Engineer: The target is a cupin domain-containing protein, and the site spans several strands, nearby loops and a little helix. The binder is a nanobody, numbered sequentially rather than by an antibody scheme.

Target sequence: MDLLQGDDVLDDVLFVSLEEVCESEPFSGFKVRFVHTRFMTLAYWQVGAGSVLPVHRHPHEQVMNVVKGKFELTIENATRRLESGVVAVIPPDAEHYGRAITDCFIIDVFYPIREDLV

Starting nanobody: EVQLVESGGGLVQPGGSLRLSCAASGFTIRGAIAAWFRQAPGKEREFVAESRFGGSPKYGASVVGRFTMSRDDSKNTVYLQMNSLRAEDTAVYYCAARVVTPRYKLRDYWGQGTLVTVSS

Predicted starting complex, target first:
Amino acid sequence: MDLLQGDDVLDDVLFVSLEEVCESEPFSGFKVRFVHTRFMTLAYWQVGAGSVLPVHRHPHEQVMNVVKGKFELTIENATRRLESGVVAVIPPDAEHYGRAITDCFIIDVFYPIREDLV
Amino acid sequence: EVQLVESGGGLVQPGGSLRLSCAASGFTIRGAIAAWFRQAPGKEREFVAESRFGGSPKYGASVVGRFTMSRDDSKNTVYLQMNSLRAEDTAVYYCAARVVTPRYKLRDYWGQGTLVTVSS
């Protein structure tokens, strides 16, 4: 086995400085930086208190991690206040919406890659 | 298919009351930013009321204190209670809802409108 297999693995190695990633604000009070990998999309959200995430759905599974602050999330008919230590798993095509109770820092993970956001 | 269907419009005397309904289908209205707008003949569309998940409703200056927005989530319906009606409230009233679509875009859906006439 030659080093080409190792080079293919090294081609997948990625270090990303979030400070260098372009920030956007798709919804009022929701600022985001995206990191797209081969298989997944990560979204790094800075969310202002009182900001509302209107209802939507997508075919991607989503894992929402509220790292700082409190965020109220509804998935289908289930509502939960999220904060550090609580992980929300949003199934494919599940309708969801929410609001920030405080300023929040949130990391979303999507599988597969969010091609609609590339 | 997303639809918003308004009902409850009609003829009412000045000082009277009327309740408008907006039944939503194809999405959960509780999770949308729901709103009422109105358009009188020859005038621009005017904001009336807005309700969003977890917050208090907001009202246009011309209706605050007289109109109340509410919802019944079990019926996927929002309401506009209109009290102390005046001739200037005569308009077609529209229900609107804002949702997120692919590419994280906001989209507004509108109902067909229901006519309210305030007349002696």
């Amino acid at each position: 086995m030659d080093l080409l297999q190792g080079d293919d693995v090294l081609d997948d190695v990625l270090f990303v400085s979030l400070e260098e990633v372009c920030e956007s604000e798709p919804f009022s009070g929701f600022k985001v930086r995206f990191v797209h990998t081969r298989f997944m999309t990560l979204a790094y959200w800075q969310v202002g208190a009182g900001s509302v995430l209107p209802v939507h759905r997508h075919p991607h599974e989503q894992v929402m991690n509220v790292v700082k602050g409190k965020f109220e999330l509804t998935i289908e008919n289930a509502t939960r206040r999220l904060e550090s230590g609580v992980v929300a798993v949003i199934p494919p095509d599940a309708e969801h919406y929410g609001r920030a109770i405080t300023d929040c820092f949130i990391i979303d993970v999507f599988y597969p890659i969010r091609e609609d956001l590339v | 298919e997303v639809q918003l269907v308004e009902s409850g419009g009609g003829l009412v005397q000045p000082g009277g009351s009327l309740r408008l309904s907006c039944a939503a289908s194809g999405f959960t209205i509780r999770g949308a930013i729901a709103a009422w707008f109105r358009q009188a003949p020859g005038k621009e569309r005017e904001f009336v009321a807005e309700s969003r998940f977890g917050g208090s409703p907001k009202y246009g200056a011309s209706v605050v204190g007289r109109f109340t927005m509410s919802r019944d989530d079990s019926k996927n319906t929002v309401y506009l209670q209109m009290n102390s009606l005046r001739a200037e409230d005569t308009a077609v009233y529209y229900c609107a809802a804002r949702v997120v679509t692919p590419r994280y875009k906001l989209r507004d859906y509108w109902g067909q409108g229901t006519l309210v006439t305030v007349s002696s």

Analyst: All structures and outcomes here are computed predictions, with no experiment to confirm them. Each candidate is compared with the template, meaning the best design so far.

Engineer: In the binder's CDR1, A32 only grazes target V55. With A32->L, does the binder become more or less sticky?

Analyst: It is predicted to be far less sticky, so A32 stays. No reliable pose emerges, but leucine may be too bulky for a position that suits a methyl group.

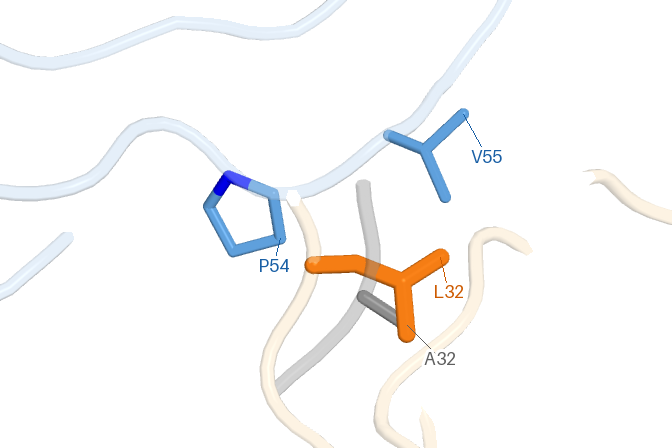
A32->L is laid onto the earlier pose near target P54 and V55, with the old side chain gray, the new one orange and target residues blue. Dashes in these pictures mark polar contacts in a single prediction; the text counts only contacts that most of the models share.

Engineer: R30, also in CDR1, hydrogen-bonds to target Y97 and rests against it. Is R30->L predicted to bind more strongly?

Analyst: No, it is predicted to bind more weakly, and the template stands. Its placement is uncertain. Leucine could cover an aromatic ring, but its side chain cannot hydrogen-bond, which may explain the loss.

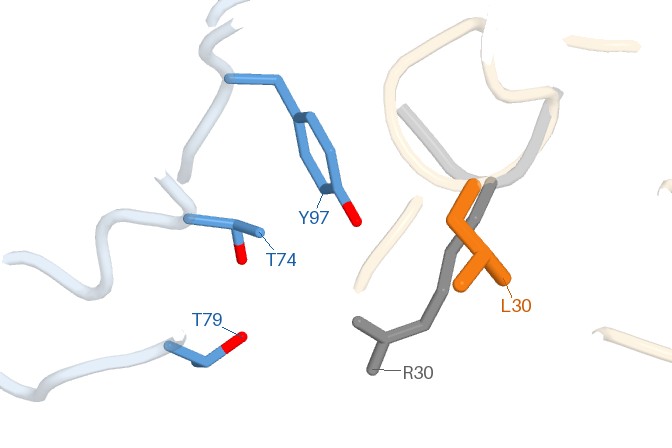
R30->L is laid onto the earlier pose beside target T74, T79 and Y97.

Engineer: How does R30->D, at that same contact with target Y97, alter recognition?

Analyst: Predicted recognition worsens sharply, with no dependable pose, so R30 remains. Aspartate is short and reverses the charge. Together, the two substitutions suggest that arginine's reach and hydrogen-bond donors both matter here.

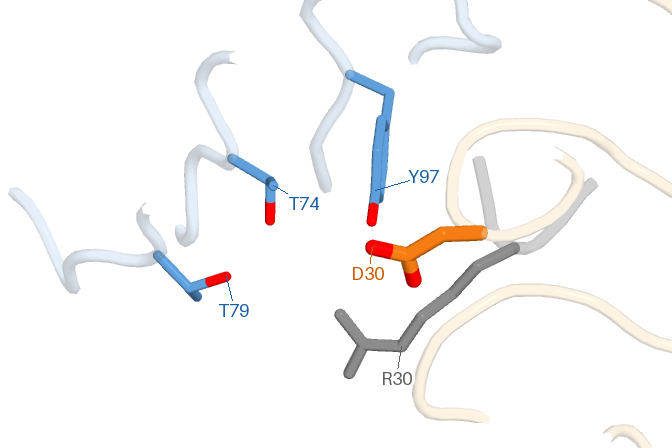
R30->D is superimposed on the earlier pose with target T74, T79 and Y97.

Engineer: G31 in CDR1 makes a backbone-to-backbone hydrogen bond with target V55. Is the G31->T candidate a better binder than the template?

Analyst: No, it is modelled as a far poorer binder and is dropped. It cannot be placed with confidence. A branched side chain probably hinders the close approach of the two backbones.

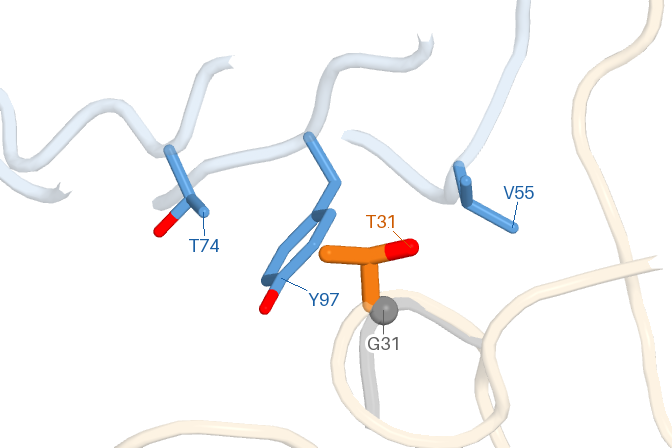
G31->T is laid onto the earlier pose near target V55, T74 and Y97.

Engineer: In CDR3, R103 lies against target D116 and hydrogen-bonds to it through the binder's backbone. Does R103->G change how sticky the binder is?

Analyst: It is predicted to become stickier, and this candidate is the new template. Glycine keeps the backbone bond, while binder I33 gains contact with target P54 and binder Y104 settles against target R114. Removing the side chain may let the loop seat more comfortably.

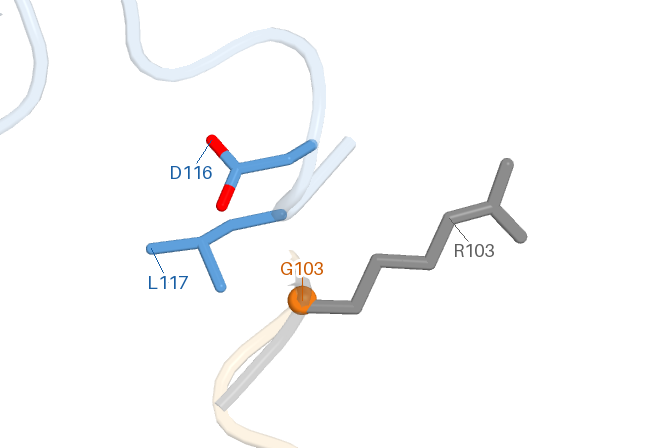
R103->G is shown with target D116 and L117.

Engineer: F53 in CDR2 covers target E72, Y97, G98 and R99, all in strands. Is F53->M expected to bind more strongly?

Analyst: No, predicted binding is comparable, so the template is unchanged. Methionine touches only target Y97 and G98, and binder I33 loses target P54. This patch apparently does not require an aromatic ring.

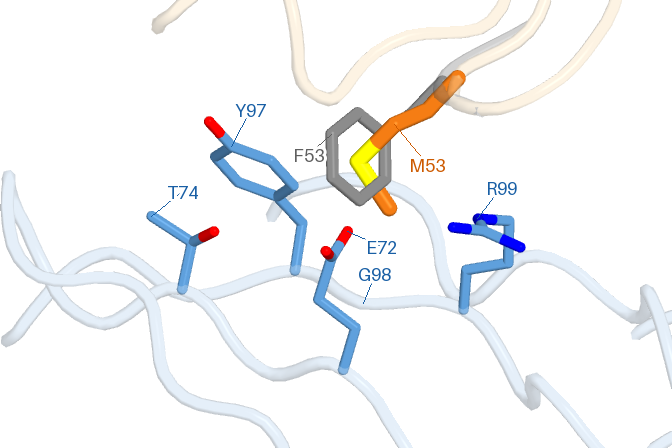
F53->M is shown among target E72, Y97, G98 and R99.

Engineer: Binder G103 now holds the backbone bond to target D116. How does G103->D alter recognition?

Analyst: Modelled recognition becomes much worse, and glycine stays. There is no trustworthy pose to inspect. A carboxylate would plausibly be repelled by target D116, and the loop may also miss glycine's flexibility.

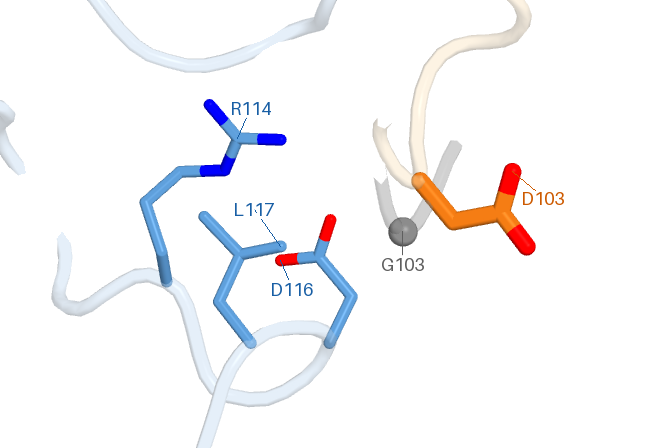
G103->D is shown with target R114, D116 and L117.

Engineer: V99 in CDR3 sits against target V55. Does V99->L make a better binder than the template?

Analyst: No, the predictions put them on par, and V99 is retained. Leucine meets the same target valine, while binder I33 loses target P54. Either aliphatic side chain seems adequate for this hydrophobic contact.

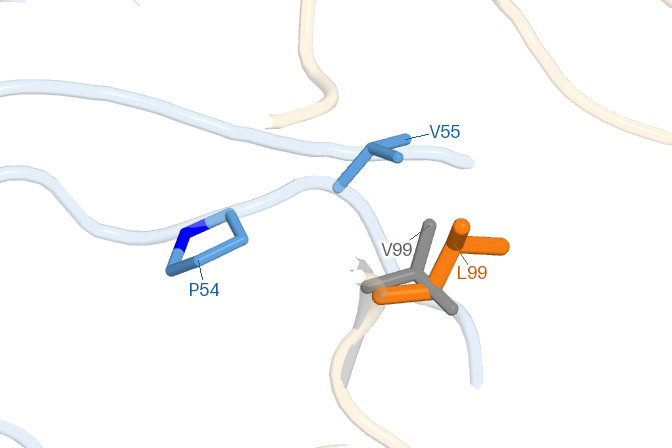
V99->L is shown beside target P54 and V55.

Engineer: G54 in CDR2 hardly reaches target R99. With G54->Y, does the binder become more or less sticky?

Analyst: It is predicted to be about equally sticky, so glycine remains. Tyrosine hydrogen-bonds to the backbone of target G50 and leans on target V52 and R99, while binder I33 loses target P54. The added contacts bring no clear benefit, and the structure does not establish why.

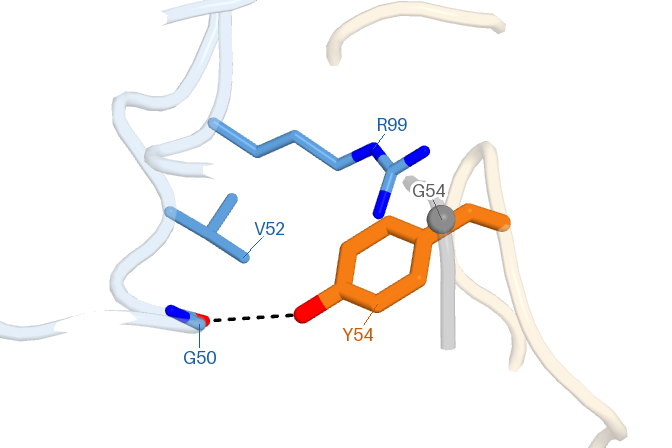
G54->Y is shown with target G50, V52 and R99.

Engineer: The binder's own F27, in CDR1, brushes target V55 and E95. Is F27->Y predicted to bind more strongly?

Analyst: No, computed binding is weaker, and the substitution is set aside. Tyrosine does rest against target V55, so the contacts do not explain the decline. Its hydroxyl might disturb the shape of CDR1.

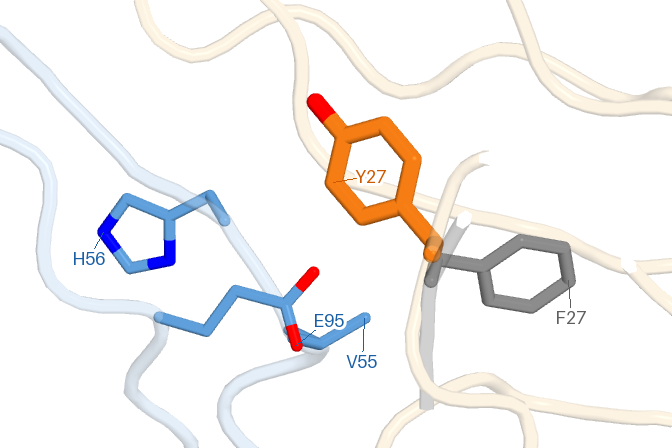
Binder F27->Y is shown near target V55, H56 and E95.

Engineer: Binder F53 still spans target E72, Y97, G98 and R99. How does F53->L alter recognition?

Analyst: Predicted recognition improves, so L53 joins G103 in the template. Leucine keeps target Y97, G98 and R99 but gives up E72, and binder I33 loses target P54. A compact, branched hydrophobe may fit these strands better than either a ring or flexible methionine.

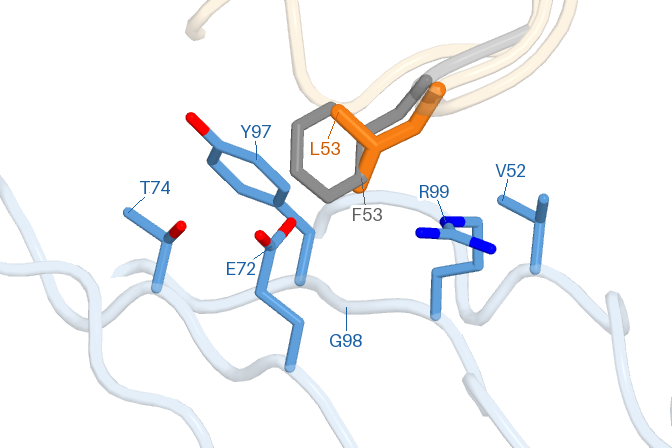
F53->L is shown among target V52, E72, Y97, G98 and R99.

Engineer: Y104 in CDR3 nestles among target P26, F27, F34, W45, R114 and L117, and hydrogen-bonds to R114. Is the Y104->L candidate a better binder than the template?

Analyst: No, they are modelled as about equal, and tyrosine stays. Leucine loses both interactions with target R114 but keeps the rest. Filling this largely aromatic pocket with a hydrophobic group probably matters more than the hydrogen bond.

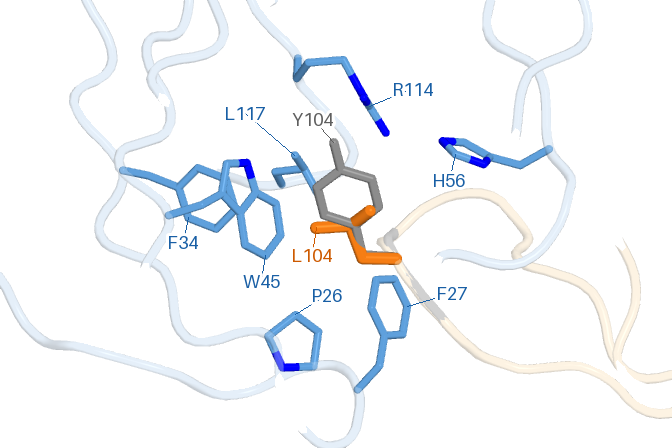
Y104->L is shown with target P26, F27, F34, W45, R114 and L117.

Engineer: Back at binder G31, whose backbone pairs with target V55, does G31->P change how sticky the binder is?

Analyst: It is predicted to be far less sticky, with no credible pose, so G31 is kept. Proline restricts the backbone and has no amide hydrogen to donate. Since threonine also fares badly, the likelier shared cause is a need for glycine's small size or backbone freedom.

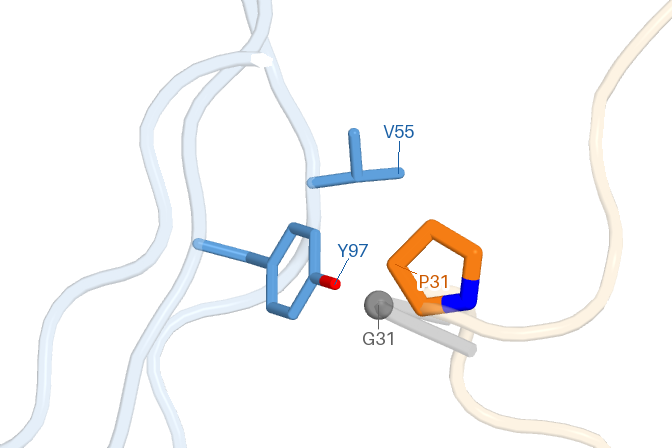
G31->P is shown beside target V55 and Y97.

Engineer: L106 in CDR3 lies against the target's F27. Is L106->R expected to bind more strongly?

Analyst: No, it is expected to bind much more weakly, and leucine remains. The modelled complex is too uncertain to show new contacts. Arginine probably puts a charge where the target's ring favors nonpolar cover.

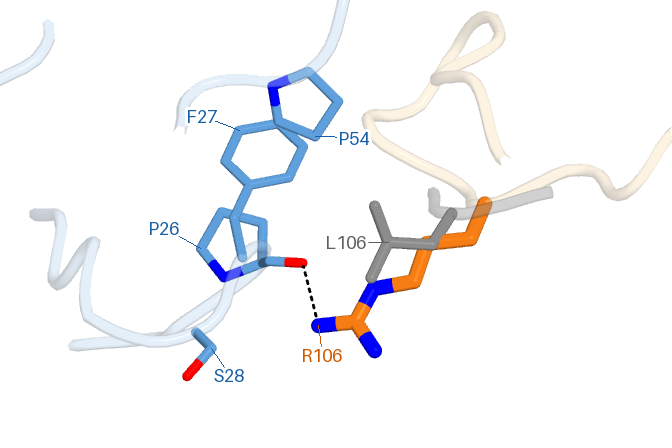
L106->R is shown with target P26, F27, S28 and P54.

Engineer: V100 in CDR3 touches target F27, P54 and H56, and shares a backbone-to-backbone hydrogen bond with target V55. How does V100->L alter recognition?

Analyst: Computed recognition improves, and L100 enters the template. Leucine keeps the same partners and the backbone bond. Binder P102 now meets target D116, while binder Y104 no longer presses against target R114. The longer side chain may fill the space better and shift the loop a little.

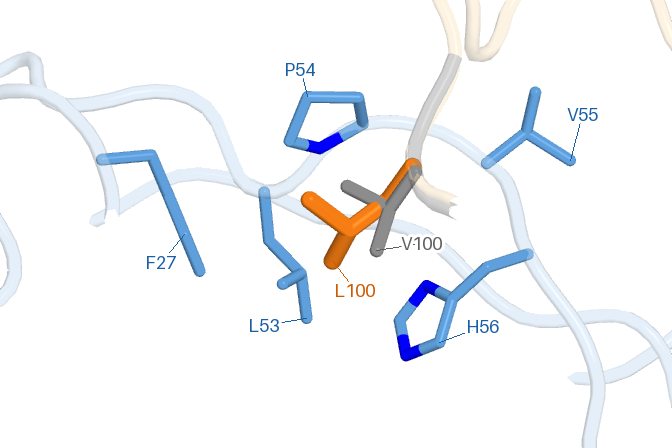
V100->L is shown among target F27, P54, V55 and H56.

Engineer: P102 in CDR3 has that contact with target D116. Does P102->R make a better binder than the template?

Analyst: No, they are predicted to be on par, so proline stays. Arginine also rests against target D116, but no salt bridge appears, which may be why the opposite charge brings no clear gain.

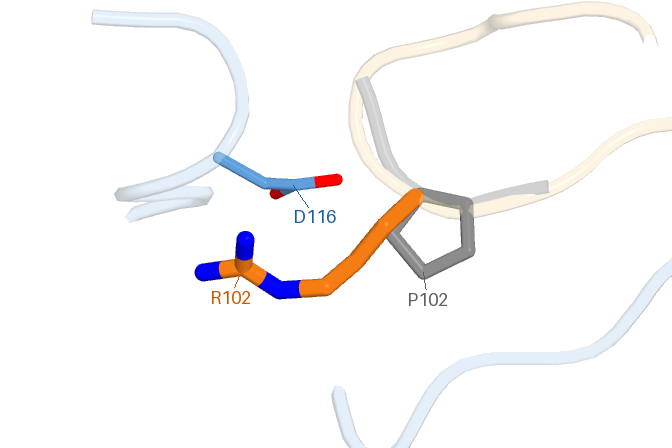
P102->R is shown beside target D116.

Engineer: Which design is best overall?

Analyst: The one carrying F53->L, V100->L and R103->G. It is predicted to bind far better than the starting nanobody, and its interface is modelled with confidence.

Final sequence: EVQLVESGGGLVQPGGSLRLSCAASGFTIRGAIAAWFRQAPGKEREFVAESRLGGSPKYGASVVGRFTMSRDDSKNTVYLQMNSLRAEDTAVYYCAARVLTPGYKLRDYWGQGTLVTVSS

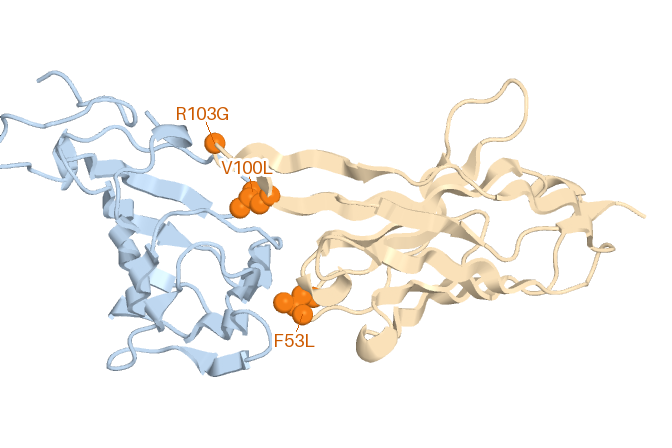
The final complex shows the target in pale blue and the binder in pale orange, with side chains that differ from the start as orange spheres.

Engineer: What does this target want from a binder?

Analyst: The predictions favor backbone pairing with target V55, from binder G31 and L100, surrounded by well-fitted hydrophobic side chains. In CDR3, binder L100, Y104 and L106 gather around the target's F27. Position 100 prefers leucine to valine, 104 accepts tyrosine or leucine, and 99 accepts valine or leucine. Beside target D116, glycine does best of the residues tried at binder 103, bonding through its backbone, while 102 tolerates proline or arginine.

On the strands around target Y97, the predictions favor a long hydrogen-bonding arginine at binder 30 and a compact leucine at 53. Binder T28 also hydrogen-bonds to target E95, and binder R52 touches target V52, though no candidate tests either.

They disfavor threonine or proline at binder 31, leucine's bulk at 32, tyrosine at 27, leucine or aspartate at 30, an acidic side chain at 103 and arginine at 106. Extra contacts alone do not ensure stronger predicted binding; the favored substitutions adjust side-chain size and shape while preserving the backbone hydrogen bonds.